# Side-chain replacements in a nanobody against a Chromobacterium phage tail protein

Target, a phage tail protein from Chromobacterium (possibly one domain of it): MNQTVKLTSAITLNGVKTDTMTMREPTVGDQLSARKVAGADDGEYELHMFASVLGCAPSDLHQLTMFDYAELQKAWFRLVSRDESAGGEPR

Starting nanobody, numbered sequentially along the chain: QVQLVESGGGLVQAGGSLRLSCAASGNTFSMKLVGWYRQTPGSQRELVATISRDGSSDAGNTNYVDSVKGRFTISGDNAKNTVYLQMSSLKPEDTAVYYCNLKAMKPGTLELYDYWGQGTQVTVSS

In silico complex, binder last:
Amino acid sequence: MNQTVKLTSAITLNGVKTDTMTMREPTVGDQLSARKVAGADDGEYELHMFASVLGCAPSDLHQLTMFDYAELQKAWFRLVSRDESAGGEPR
Amino acid sequence: QVQLVESGGGLVQAGGSLRLSCAASGNTFSMKLVGWYRQTPGSQRELVATISRDGSSDAGNTNYVDSVKGRFTISGDNAKNTVYLQMSSLKPEDTAVYYCNLKAMKPGTLELYDYWGQGTQVTVSS
């Protein structure tokens, strides 16, 4: 399950200008690793979680406008709040 | 803490209509997904309809299971913190306990809150 996020302001990842990011489904392992690094700092925790599921470095996300960062937060919500128990098969 | 109160269930003849209400009290978050689910004895609870609030960029803010499309309408009243399920053209197969579900998240914490109501019985006679 993935969520694609279109950025309004492109950022640079590994020397490549990028305006589209794909967020994979987070795992318990992602959560444990991000919390280990961030400790009690929720902002640092969120940043590390996003970097993990986007496949980039936490510092790469410093380039985002606050508007585009909020779009990542919405994408995260869609990933973790989806309902797969509706009796249908996920595709 | 959030509490969900469902109302509007009851007995209705086939072809009839009911409107279910789900009123939320307590702390409200900016990112919310409200769902109606239904369950018959011996079956798993199944999704009926959802409505997202507060600026989701998802395609449309409502979603329906195929068996109710065109007959059921989910809507919200933000001023009353209430979500409705208007059920029309009811069939005996719609007989179930209907539950309201609220999924919500406060940005910055990544914590998903998941709340359920007590359920309201809908019975459609043939």

All structures and binding outcomes here come from computed models of the complex, and none is measured.

## Asp54 to Tyr

When introduced into this binder, Asp54 to Tyr is predicted to improve binding. This CDR2 aspartate has no steady target contact, whereas tyrosine lies against the target's Lys74, Phe77 and Arg78 and hydrogen bonds to Asp83. A ring probably suits the phenylalanine and the long stems of the basic residues.

The pose shifts too. Binder Ser52 gains hydrogen bonds to target Asp83 and Ser85, and binder Leu33 reaches Asp83, while framework Tyr37 and Leu47 let go of it. This mutant becomes the current lead.

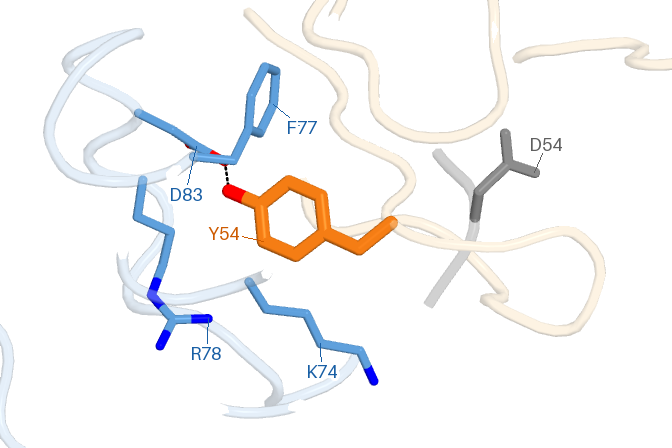
Asp54 to Tyr near target Lys74, Phe77, Arg78 and Asp83, with the old binder laid onto the new pose (old side chain gray, new orange, target blue). Dashes in these pictures mark polar contacts in a single prediction; only those that persist from model to model count as bonds in the text.

## Ser52 to Glu

Ser52 to Glu should come out about level with the current lead in predicted binding. This CDR2 position trades hydrogen bonds with target Asp83 and Ser85 for a salt bridge with Arg78. As the pose moves, binder Tyr37 and Leu47 regain contact, but Leu33 and Tyr54 lose some. Gains and losses seem to cancel, and Ser52 stays.

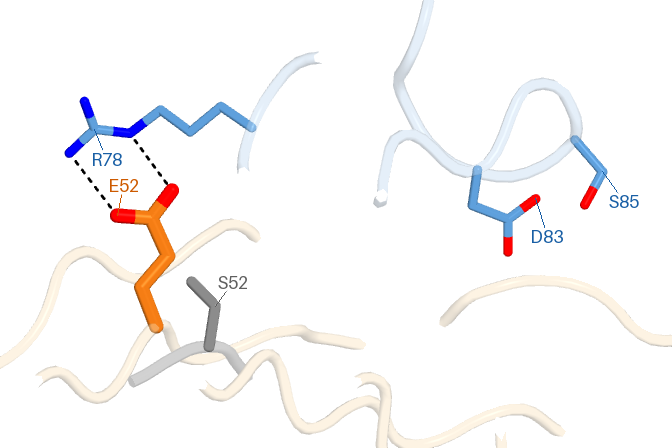
Ser52 to Glu with target Arg78, Asp83 and Ser85.

## Tyr54 to Trp

The computed call for Tyr54 to Trp is a loss. The model no longer settles on a reliable pose. Tryptophan is bulkier and lacks the hydroxyl, so it may not reproduce tyrosine's fit against target Lys74, Phe77, Arg78 and Asp83. Tyr54 is kept.

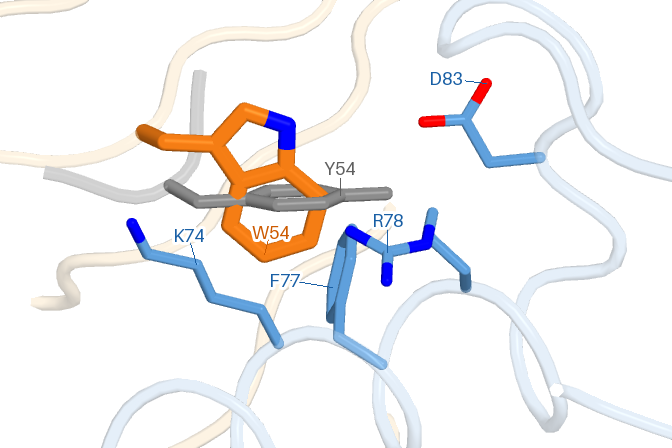
Tyr54 to Trp with target Lys74, Phe77, Arg78 and Asp83.

## Lys32 to Phe, Gly108 to His and Leu112 to Tyr

Where Lys32 to Phe, Gly108 to His and Leu112 to Tyr are made together, predicted affinity climbs. In CDR3, His108 keeps glycine's backbone hydrogen bond to target Glu46, adds a side-chain one and rests against Asp42, which binder Thr109 now also touches. A hydrogen-bond donor makes sense beside these acids.

Tyr112 covers the same target residues as leucine: Phe77, Val80 and Ser81. Position 32 in CDR1 only grazes Phe77 either way. Elsewhere, binder Ser52 loses both hydrogen bonds and Leu33 leaves target Ser81. No single replacement can take the credit, and all three enter the current lead.

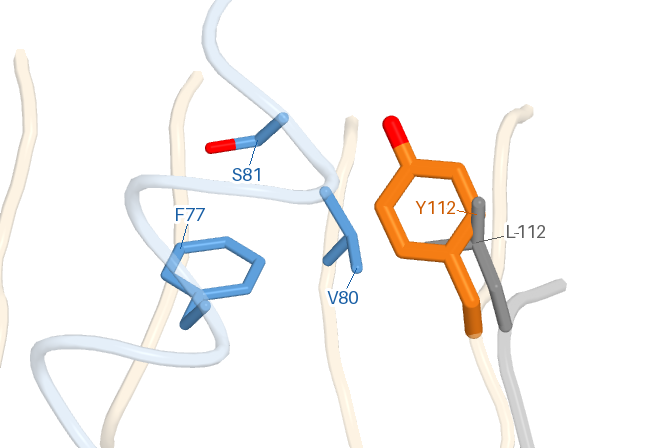
Leu112 to Tyr with target Phe77, Val80 and Ser81.

## Lys103 to Arg

In this binder, Lys103 to Arg is predicted to impair binding severely. The CDR3 lysine sits against target Ser81, and the mutant has no dependable pose. Since the charge is unchanged, arginine's broader tip may be the problem. The lead keeps lysine.

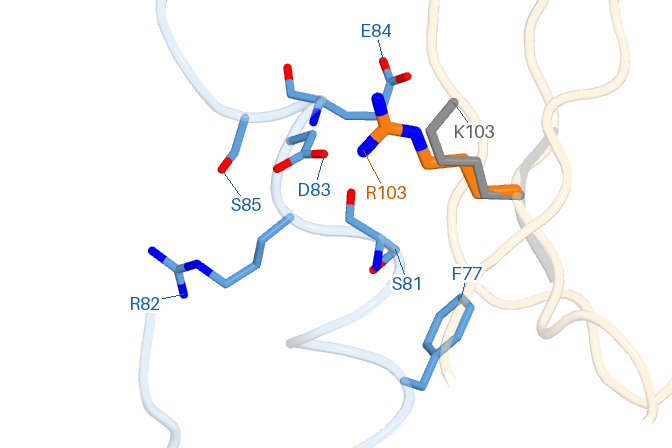
Lys103 to Arg laid onto the earlier pose, near target Phe77 and Ser81 through Ser85.

## Leu33 to Tyr

Leu33 to Tyr is expected to fall far behind the current lead. Both side chains at this CDR1 position touch target Phe77, but the pose changes. Binder Tyr54 loses target Arg78, and binder Lys103 moves from Ser81 to Phe77. The larger ring probably displaces neighboring contacts, so leucine remains.

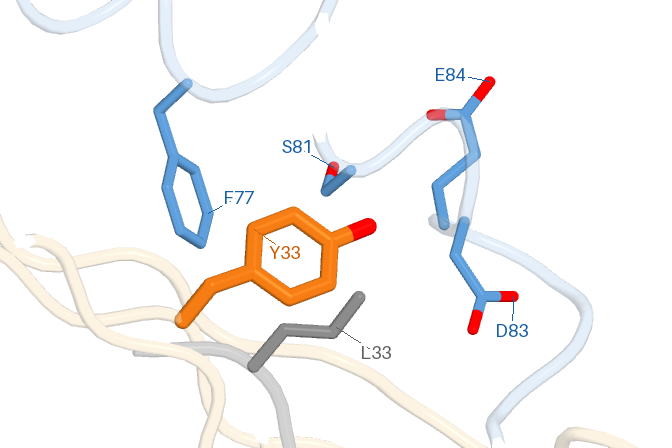
Leu33 to Tyr with target Phe77, Ser81, Asp83 and Glu84.

## Tyr112 to Asn

For Tyr112 to Asn, the prediction is a large loss, with no convincing pose. Leucine and tyrosine both cover target Phe77, Val80 and Ser81, and a short polar amide likely cannot shield that mostly hydrophobic patch. Tyr112 stays, though this does not show that it beats leucine.

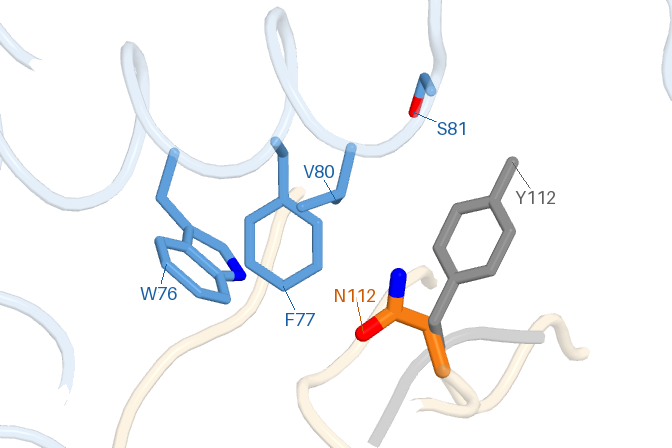
Tyr112 to Asn with target Trp76, Phe77, Val80 and Ser81.

## Met105 to Ala, Pro107 to Val and Leu110 to Arg

With Met105 to Ala, Pro107 to Val and Leu110 to Arg in CDR3, modelled affinity drops sharply, and the binder's placement becomes uncertain. In the lead, Met105 lies on target Trp76 and Phe77, Pro107 brushes Glu46 and Gln73, and Leu110 nestles among Tyr45, Glu46, Met49, Phe50 and Trp76.

Alanine removes hydrophobic surface, valine loosens the backbone and arginine brings charge to a greasy site. Any of these could be responsible, and none is carried forward.

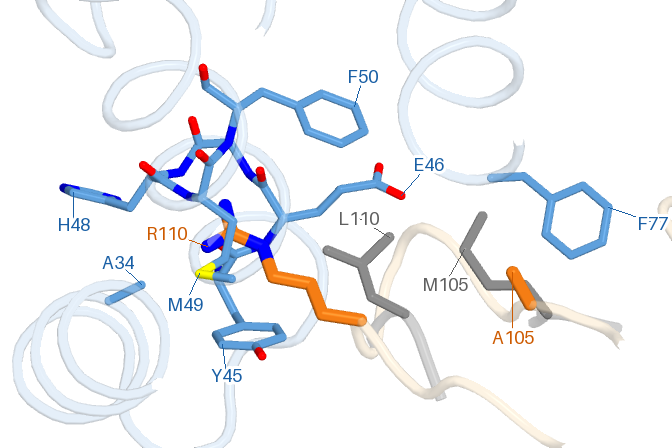
Leu110 to Arg and Met105 to Ala laid onto the earlier pose, near target Tyr45, Glu46, Met49, Phe50 and Phe77.

## Leu110 to Val

Introduced alone, Leu110 to Val is predicted to weaken binding greatly, again leaving no reliable pose. Valine is hydrophobic but shorter and branched nearer the backbone, so it probably cannot fill the space between target Tyr45, Met49, Phe50 and Trp76. Shape seems to matter as well as greasiness, and Leu110 is retained.

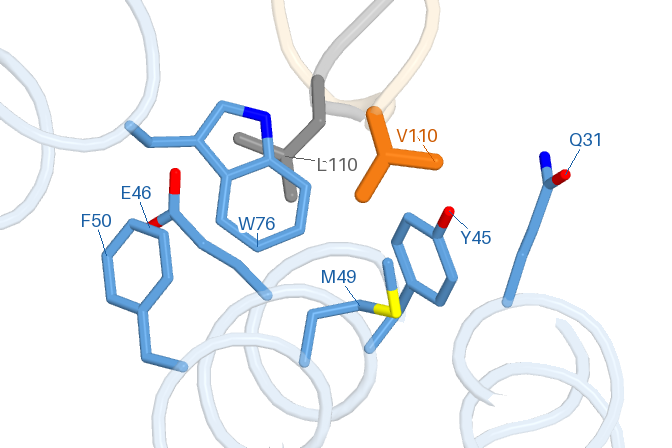
Leu110 to Val laid onto the earlier pose, near target Tyr45, Glu46, Met49, Phe50 and Trp76.

## Phe32 to Trp

Phe32 to Trp should roughly tie with the current lead in the model. Either ring only skims target Phe77, so the extra aromatic surface apparently has little to work with. Phe32 stays.

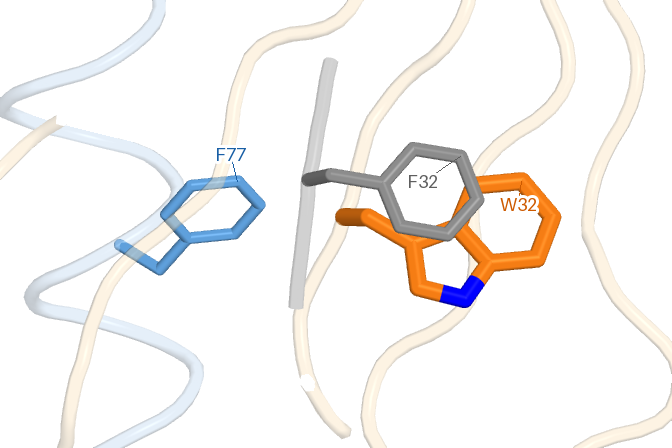
Phe32 to Trp with target Phe77.

## Ala104 to Pro

The predicted verdict on Ala104 to Pro is a heavy loss, without a well-defined pose. Alanine hardly touches target Phe77, so lost contact explains little. Proline restricts the backbone and removes its amide hydrogen, which could distort CDR3 between Lys103 and Met105. Alanine is kept.

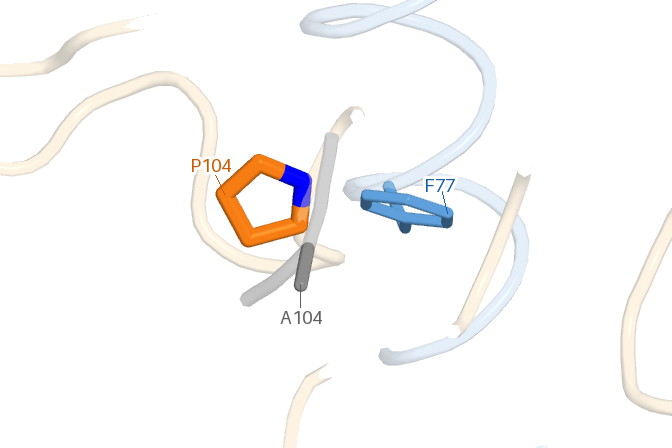
Ala104 to Pro laid onto the earlier pose, with target Phe77.

## Asn101 to Tyr

Where Asn101 to Tyr is made, predicted affinity falls steeply and no clear pose emerges. Asn101 has no steady target contact, so the contacts do not explain this. A large ring at the base of CDR3 might disturb the loop. The lead is unchanged.

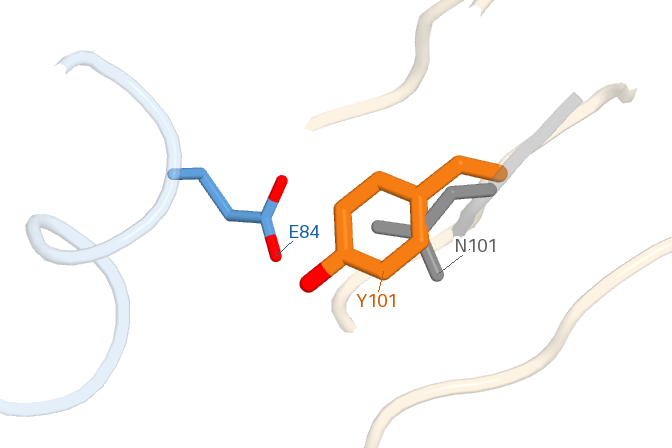
Asn101 to Tyr laid onto the earlier pose, with target Glu84.

## Tyr54 to Phe

Placed in this binder, Tyr54 to Phe is predicted to impair binding badly, with no trustworthy pose. Only the hydroxyl goes, and the tryptophan mutant lacks it too, which suggests that it matters. The reason is unclear, since in this lead Tyr54 lies on target Lys74, Phe77 and Arg78 without a steady hydrogen bond to Asp83. Tyrosine remains.

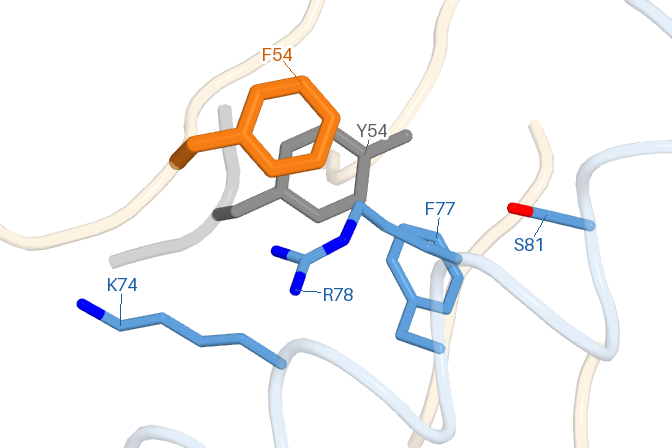
Tyr54 to Phe laid onto the earlier pose, with target Lys74, Phe77, Arg78 and Ser81.

## Ser52 to Glu alongside Phe32, His108 and Tyr112

Tested in this background, Ser52 to Glu should come out ahead of the current lead in predicted binding. Glutamate again forms a salt bridge with target Arg78. Binder Tyr54 loses that arginine, while Tyr37 regains its packing and hydrogen bond with target Asp83.

Earlier, this replacement cost serine's two hydrogen bonds. Here serine has no steady contact to give up, which may be why the same change now pays. Glu52 joins the lead.

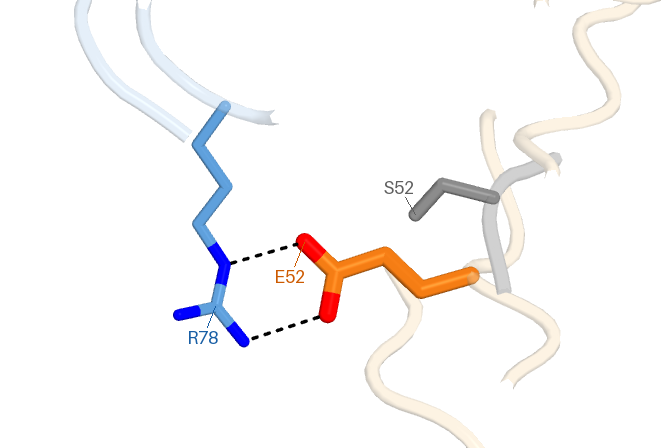
Ser52 to Glu with target Arg78.

## Thr109 to Ser

The computed call for Thr109 to Ser is essentially no change. Both residues rest against target Asp42, so threonine's methyl group seems to add little at this CDR3 position. Thr109 stays.

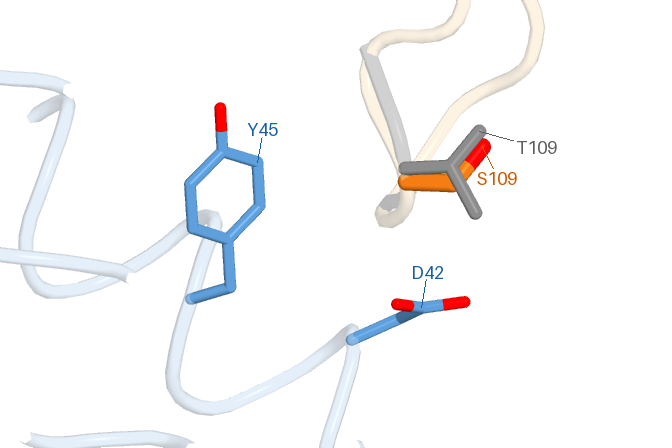
Thr109 to Ser with target Asp42 and Tyr45.

## Phe32 to Lys

Where Phe32 to Lys restores the starting residue, predicted affinity rises. Both side chains make only glancing contact with target Phe77, so the contacts offer no explanation. The result does suggest that the earlier triple mutant owed its gain to His108, Tyr112 or both. Lys32 is carried forward.

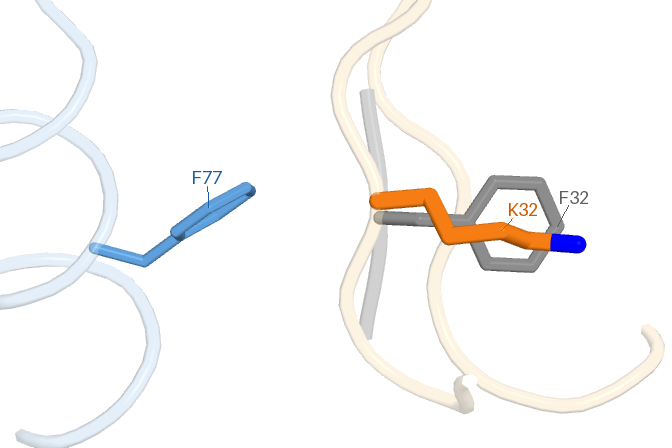
Phe32 to Lys with target Phe77.

## The resulting design

The best design overall carries Ser52 to Glu, Asp54 to Tyr, Gly108 to His and Leu112 to Tyr. It is predicted to bind far better than the starting nanobody, and its interface is modelled with confidence.

Final sequence: QVQLVESGGGLVQAGGSLRLSCAASGNTFSMKLVGWYRQTPGSQRELVATIERYGSSDAGNTNYVDSVKGRFTISGDNAKNTVYLQMSSLKPEDTAVYYCNLKAMKPHTLEYYDYWGQGTQVTVSS

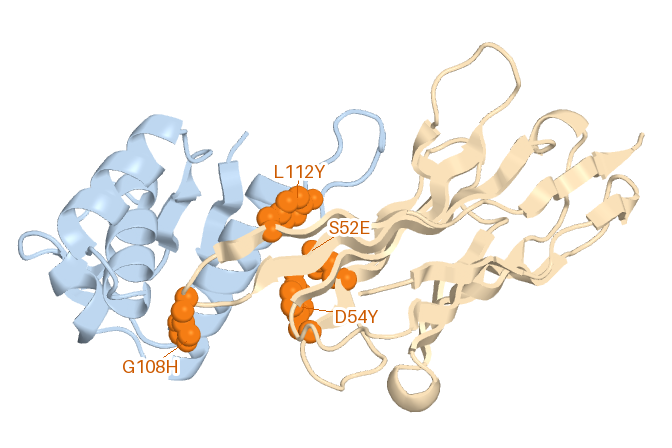
The whole final complex, with the target pale blue, the binder pale orange and side chains that differ from the start as orange spheres.

## What this target wants from a binder

The predictions favor closely fitted hydrophobic side chains on the target's helices. Binder position 110 wants leucine among target Tyr45, Met49, Phe50 and Trp76. Around target Phe77, the favored set is Leu33, Tyr54, Met105 and a large residue at 112, either tyrosine or leucine. Met105 is never varied alone, so its role is inferred from its contacts.

Polar partners complete the modelled interface. Binder Glu52 pairs with target Arg78 and, in the final design, Arg91. Binder His108 hydrogen bonds to target Glu46, and framework Tyr37 to Asp83. Lysine is preferred at binder positions 32 and 103, while 109 accepts threonine or serine.

The models argue against valine at 110, asparagine at 112, tyrosine at 33 or 101, and proline at 104. Even conservative replacements such as Lys103 to Arg or Tyr54 to Phe or Trp are predicted to cost binding, so chemical similarity alone is a poor guide on this surface.